# Nanobody substitutions against a FadR/GntR family regulator

A tryptophan on one of the target's helices is the most distinctive residue of the site, a broad aromatic ring among small alanines and charged side chains. The target is a FadR/GntR family transcriptional regulator from Sulfitobacter indolifex, possibly one domain of it, and the binder is a 112-residue nanobody. All structures and binding outcomes here are predictions from computed models, not measurements.

Target sequence: MTSTERRRLLKQTIVARRGVEIMIAELAVAEATDAALDGVESYLKHADSDLVRTKLAHAIDLEFEKKVAWATGNPYVAALQDEAHRYFRAVWEAEKIMPHSADVRSAQHWEILASLRARDSKRAVELMTAHLDAQGLGNNPSN

Starting nanobody: EVQLVESGGGLVQAGGSLRLSCVASGIPVSELHVAWYRQPPGNERDWVATIIRNNINYADSVKGRFTVSRDNAKNTLYLQMNSLEPEDTATYYCWDARNNIWGQGTLVTVSS

Here is the predicted structure of the unmutated complex.
């Protein structure tokens, strides 16, 4: 498979992910209990540790999105997300795209969580969309 | 026990400025993940700005006009609002996202 073909497939996987992740963000605003969101927060605190940040410096991290999906309490949307993540990761890793810095990812994740706790659907959708677009571009627009 | 108290609202003419304060107690302001929200009369709450550690983001409608800052010595967050427009009329709230604590709100009225 050529690099041009892989880039095209990557864009197609991002389109599929956008639909699933936006649905999950909206569902989390409506359905995730504050207790479930505490679990997402616990993950973010763990991910911000110096040890974990070092391990994630050069790899795509989809665990935050998984925690959000499970916080909805809906195993069917989590299963759809798993499928979308598998397709995206396979192409993304083959392209060897450099991920954004851990600090940028962390700030984006915390802001998404804040929007879920505020029950602000419009903000949650905007933030998730921007986060997915940044992941698809990798480190291209920012270094 | 965390509490947030807003102040500084009032009546201002279009083009004018106001600075809102959000005084925190029970936790250092440097540890808060804070958003400012506003609720226009008869409408839903709208996100205005977020400050999380060293990252600050603004709604497009207020970018370039509003500025968020922290004063750790006074344990206070500020929202500086410049070039105010009648559409900025709302009750403004500071909100601690981590503890899900809302302030009481402070009313800002911008007259034409």
């Amino acid at each position: 498979m050529t690099s041009t073909e892989r880039r095209r497939l990557l864009k197609q996987t991002i389109v599929a992910r956008r639909g699933v992740e936006i649905m999950i963000a909206e569902l989390a605003v409506a359905e995730a209990t504050d207790a479930a969101l505490d679990g997402v927060e616990s993950y973010l605190k763990h991910a911000d540790s110096d040890l974990v940040r070092t391990k994630l410096a050069h790899a795509i991290d989809l665990e935050f999105e998984k925690k959000v999906a499970w916080a909805t309490g809906n195993p069917y949307v989590a299963a759809l997300q798993d499928e979308a993540h598998r397709y995206f990761r396979a192409v993304w890793e083959a392209e060897k795209i450099m991920p954004h810095s851990a600090d940028v990812r962390s700030a984006q994740h915390w802001e998404i969580l804040a929007s879920l706790r505020a029950r602000d659907s419009k903000r949650a959708v905007e933030l998730m969309t921007a986060h997915l677009d940044a992941q698809g571009l990798g480190n291209n627009p920012s270094n | 026990e965390v509490q947030l108290v807003e102040s500084g609202g009032g009546l201002v003419q279009a083009g004018g400025s106001l600075r809102l304060s959000c005084v925190a107690s029970g936790i250092p302001v440097s540890e808060l993940h804070v958003a400012w929200y506003r609720q226009p009369p008869g409408n839903e709450r709208d996100w205005v700005a977020t400050i999380i550690r060293n990252n600050i983001n603004y709604a497009d409608s207020v970018k370039g006009r509003f500025t968020v800052s922290r004063d750790n010595a006074k344990n206070t967050l500020y929202l500086q609002m410049n070039s105010l427009e009648p559409e900025d009329t709302a009750t403004y709230y500071c909100w601690d996202a981590r503890n899900n604590i809302w302030g009481q709100g402070t009313l800002v009225t911008v007259s034409s």

Residues are numbered sequentially along each chain, without an antibody numbering scheme. In the starting model, binder His33 and Ile52 rest against target Trp110, while binder Thr50, Ile52 and Asn57 meet target Glu111. Binder Arg53 forms a salt bridge with target Asp48, and binder Tyr37, Trp47 and Trp95 cover the stretch from target Ala114 to Arg123. Each candidate carries one binder substitution and is compared with the parent, the best design up to that point.

## Candidate 1: p.His33Tyr

Predicted affinity following p.His33Tyr turns out lower. His33, in CDR1, lies against target Trp110, whereas the tyrosine variant yields no reliable binding pose. Tyrosine keeps an aromatic ring but is longer, so it may not fit the space that histidine occupies. The parent is retained.

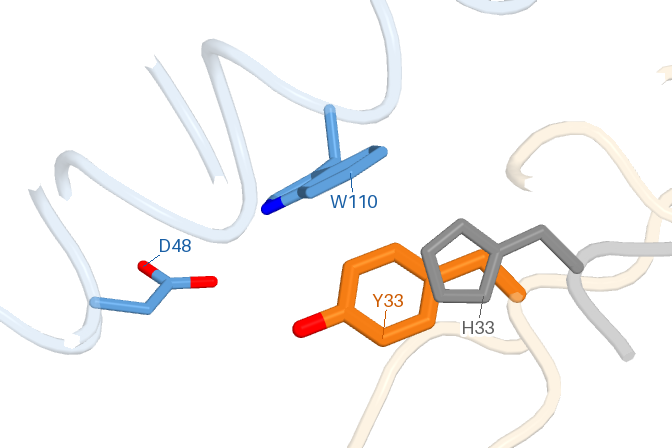
The p.His33Tyr substitution is shown with target Asp48 and Trp110, with the old side chain in gray, the new one in orange and target residues in blue. Only one of the repeated predictions is pictured each time, with dashes for its possible hydrogen bonds; only those that persist from model to model count as bonds in the text.

## Candidate 2: p.Asn55Ser

With p.Asn55Ser, modelled binding comes out about equal to the parent's. Asn55, in CDR2, sits against target Ala107, and the shorter serine only grazes it. The asparagine contact therefore seems to contribute little, and the substitution is not adopted.

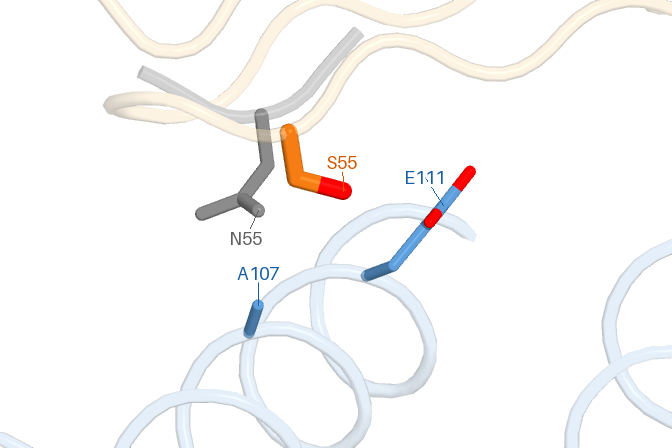
Binder position 55 carries p.Asn55Ser, with target Ala107 and Glu111 drawn.

## Candidate 3: p.His33Arg

The p.His33Arg substitution reduces predicted affinity for the target. The histidine contact with target Trp110 gives way to a complex that cannot be placed with confidence. Arginine can stack on tryptophan in general, but like tyrosine it is larger than histidine, which again suggests limited room. His33 stays.

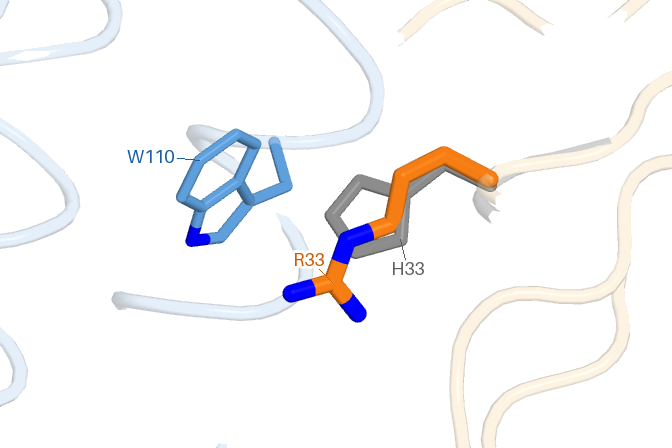
The p.His33Arg variant is laid onto the earlier design's pose, beside target Trp110.

## Candidate 4: p.Glu31Lys

Computed affinity following p.Glu31Lys is essentially unchanged. Neither glutamate nor lysine at this CDR1 position keeps a steady contact with the target, which probably explains why reversing the charge matters so little. The parent keeps Glu31.

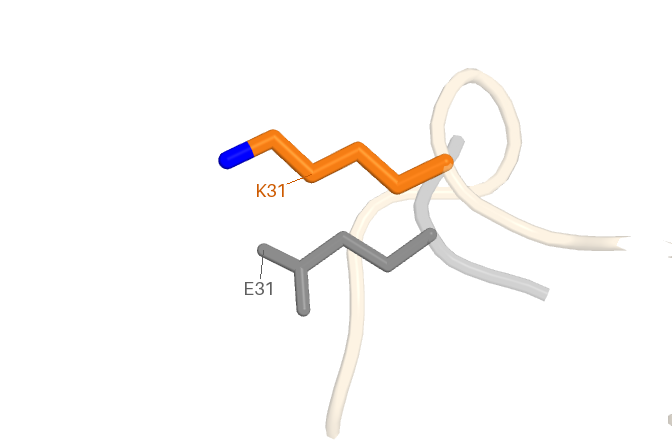
The p.Glu31Lys substitution is shown alone, as no target residue lies close enough to be drawn.

## Candidate 5: p.Thr50Lys

With p.Thr50Lys, predicted binding comes out weaker than for the parent. Thr50, in CDR2, lies against target Glu111, and the lysine variant has no dependable pose. A positive charge looks attractive beside a glutamate, but the long side chain may be hard to accommodate where a compact threonine sits. The substitution is dropped.

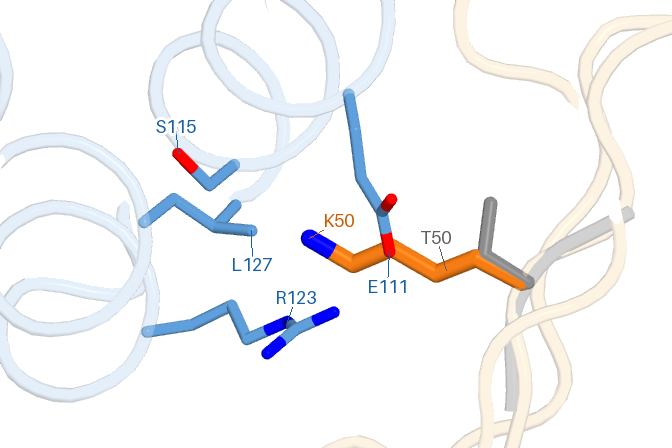
The p.Thr50Lys variant is overlaid on the earlier design's pose, with target Glu111, Ser115, Arg123 and Leu127.

## Candidate 6: p.Thr50Pro

The p.Thr50Pro substitution lowers modelled affinity. Threonine's contact with target Glu111 is again replaced by an uncertain pose. Proline lacks both the hydroxyl and the backbone NH, and may distort the strand. Together with the lysine result, this suggests a preference for a small polar residue, and Thr50 remains.

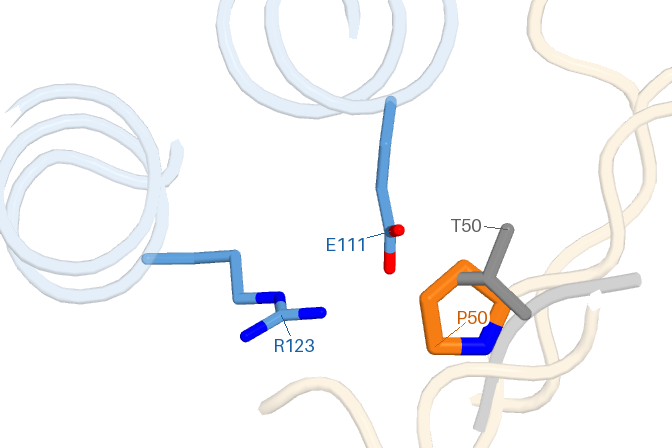
The p.Thr50Pro variant is placed on the earlier design's pose, with target Glu111 and Arg123.

## Candidate 7: p.Asn55Arg

Predicted affinity following p.Asn55Arg turns out higher. Arginine lies against target Ala107, as asparagine does. Nearby, binder Arg53 gains contact with target Trp110, but also approaches the target's own Arg53, a potentially repulsive pairing.

Since shortening residue 55 to serine is neutral, the benefit may come from arginine's longer reach or from the shift at binder Arg53. The contacts do not settle which. This candidate becomes the parent.

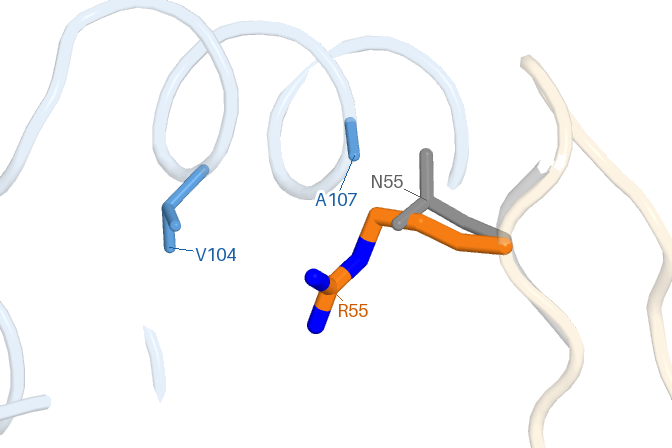
The p.Asn55Arg substitution appears with target Val104 and Ala107.

## Candidate 8: p.Ile52His

With p.Ile52His, computed binding comes out stronger than for the parent. Ile52, in CDR2, touches target Trp110 and Glu111, whereas histidine touches only Trp110. Binder His33 gains a hydrogen bond to Glu111 as binder Asn57 loses one. Binder Arg53 gives up both its Trp110 contact and its approach to target Arg53.

A flat, polar ring plausibly suits the tryptophan while leaving the glutamate accessible to His33. Relief of the like-charge pairing may also help. His52 is carried forward with Arg55.

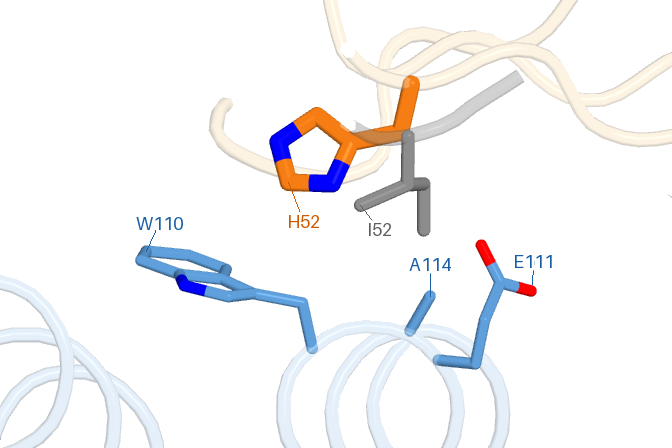
The p.Ile52His substitution is viewed with target Trp110, Glu111 and Ala114.

## Candidate 9: p.His33Phe

The p.His33Phe substitution reduces predicted affinity. In this parent, His33 contacts target Trp110 and Glu111 and hydrogen-bonds to the latter. Phenylalanine keeps both contacts and adds target Ala114, but cannot form the hydrogen bond. Binder Asn57 regains its bond to Glu111, which apparently does not make up for placing a bulkier, nonpolar ring beside a carboxylate. The parent stands.

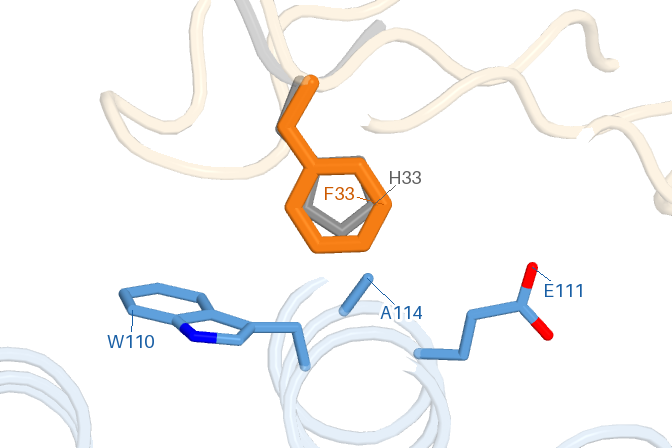
Target Trp110, Glu111 and Ala114 are drawn around p.His33Phe.

## Candidate 10: p.Ala97Phe

Modelled affinity following p.Ala97Phe turns out much lower. Ala97, in CDR3, rests on target Ala114, and the phenylalanine variant finds no convincing pose. Two alanines in contact imply a close approach to the helix, with little room for a benzyl group. Ala97 is kept.

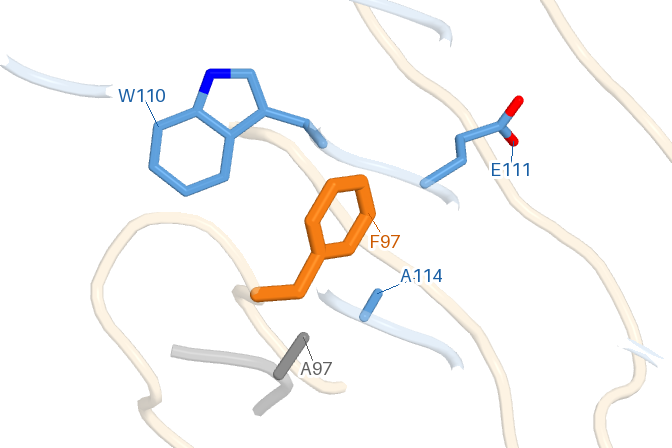
The p.Ala97Phe substitution is shown with target Trp110, Glu111 and Ala114.

## Candidate 11: p.Arg98Gln

With p.Arg98Gln, predicted binding comes out stronger than for the parent. Arg98, in CDR3, lies against target Trp110 in this parent, while glutamine only brushes target Glu41. Reduced contact does not itself explain the gain. In the starting model, however, Arg98 sits near target Lys45, so removing a positive charge may ease repulsion. The new parent carries His52, Arg55 and Gln98.

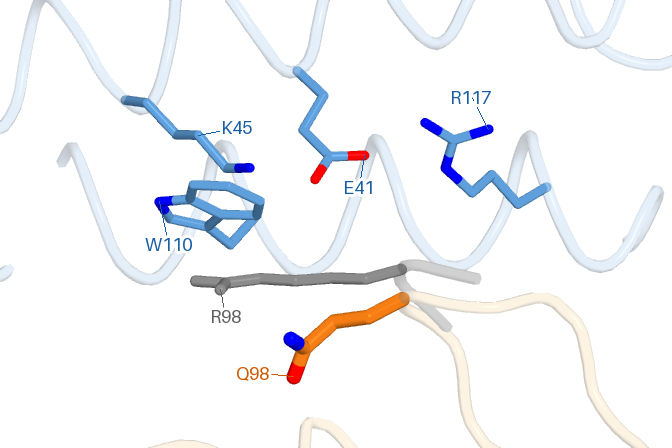
The p.Arg98Gln substitution appears with target Glu41, Lys45, Trp110 and Arg117.

## Candidate 12: p.His33Tyr

On this parent, p.His33Tyr sharply reduces computed affinity. Tyrosine touches target Trp110, Glu111 and Ala114, but does not reproduce histidine's hydrogen bond to Glu111. Binder Thr50, which also hydrogen-bonds to Glu111 in the parent, loses that bond. The larger ring seems to disturb the polar arrangement around the glutamate despite having a hydroxyl of its own. His33 is retained.

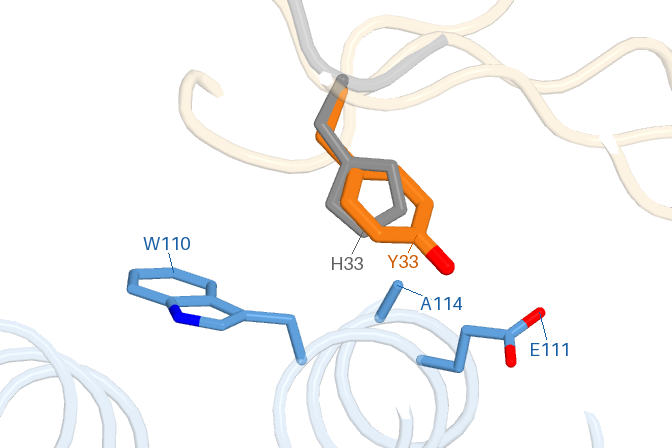
Binder position 33 carries p.His33Tyr, with target Trp110, Glu111 and Ala114 drawn.

## Candidate 13: p.Ala97Phe

Predicted affinity following p.Ala97Phe on the Gln98 parent is far lower. Alanine's contact with target Ala114 again gives way to an unreliable pose. Shortening the adjacent binder residue does not appear to create room for the ring, and the parent is unchanged.

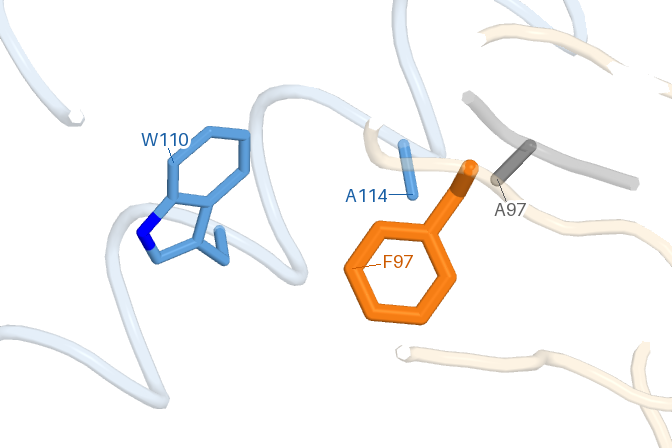
The p.Ala97Phe substitution is viewed beside target Trp110 and Ala114.

## Candidate 14: p.His33Phe

With p.His33Phe, modelled binding comes out much weaker than for the Gln98 parent. Phenylalanine contacts target Trp110, Glu111 and Ala114, but the hydrogen bonds from binder positions 33 and 50 to Glu111 both disappear. Binder Ala97 also loses contact with Ala114.

Hydrogen bonds gained from binder Arg53 to target Ser106 and from binder Asn57 to Glu111 evidently do not compensate. All three replacements tried for His33 are larger, so size probably matters alongside hydrogen bonding. The substitution is discarded.

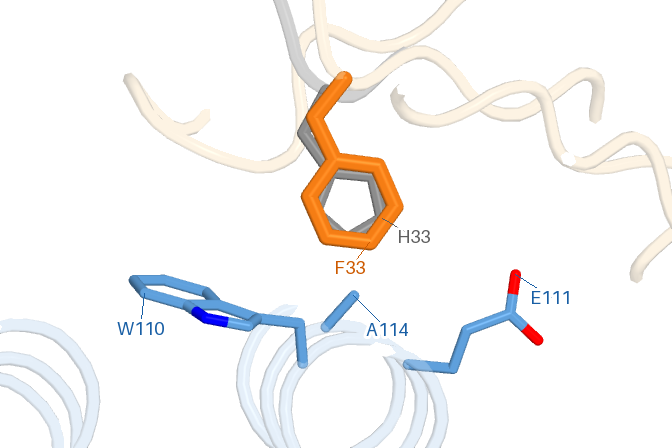
The p.His33Phe substitution is shown with target Trp110, Glu111 and Ala114.

## Candidate 15: p.His52Ile

The p.His52Ile substitution, which restores the starting residue, greatly reduces predicted affinity. Histidine contacts target Trp110 alone, while isoleucine also touches Glu111, and binder His33 loses its hydrogen bond to that glutamate. This mirrors candidate 8 and supports the inference that residue 52 acts partly by allowing the His33 bond to form. His52 stays.

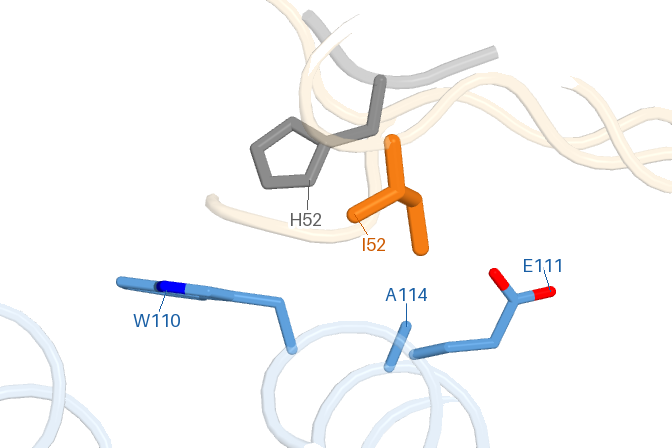
The p.His52Ile substitution appears with target Trp110, Glu111 and Ala114.

## Final design

The best design overall is candidate 11, p.Ile52His+p.Asn55Arg+p.Arg98Gln. It is predicted to bind far more strongly than the starting nanobody, although its interface is modelled with only moderate confidence.

Final sequence: EVQLVESGGGLVQAGGSLRLSCVASGIPVSELHVAWYRQPPGNERDWVATIHRNRINYADSVKGRFTVSRDNAKNTLYLQMNSLEPEDTATYYCWDAQNNIWGQGTLVTVSS

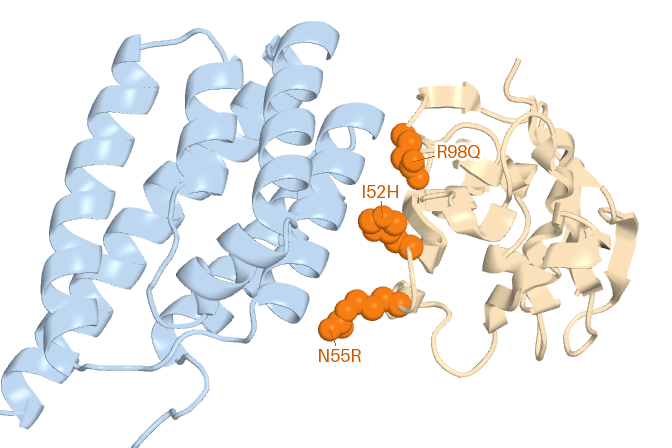
The whole final complex shows the target in pale blue, the binder in pale orange and the side chains that differ from the start as orange spheres.

## What the target asks of a binder

The predictions favor compact polar side chains around target Trp110 and Glu111. Binder His33 and His52 lie against the tryptophan, while His33 and Thr50 hydrogen-bond to the glutamate. They also favor a small alanine at binder position 97 opposite target Ala114, arginine at 55 over target Ala107, and neutral glutamine over arginine at 98. Position 31 tolerates either charge.

The remaining contacts come from binder residues that no candidate varies, so their preferences are untested. Arg53 pairs with target Asp48, and Trp95 covers target Ala114, Arg117 and Ala118. In the framework, Tyr37 contacts target Ala118 and hydrogen-bonds to Asp120, and Trp47 rests on target Arg123.

The models argue against larger side chains at binder positions 33 and 97, lysine or proline at 50, and isoleucine at 52. Added contact with Glu111 or Ala114 is not favored when it costs the hydrogen bond between binder His33 and target Glu111.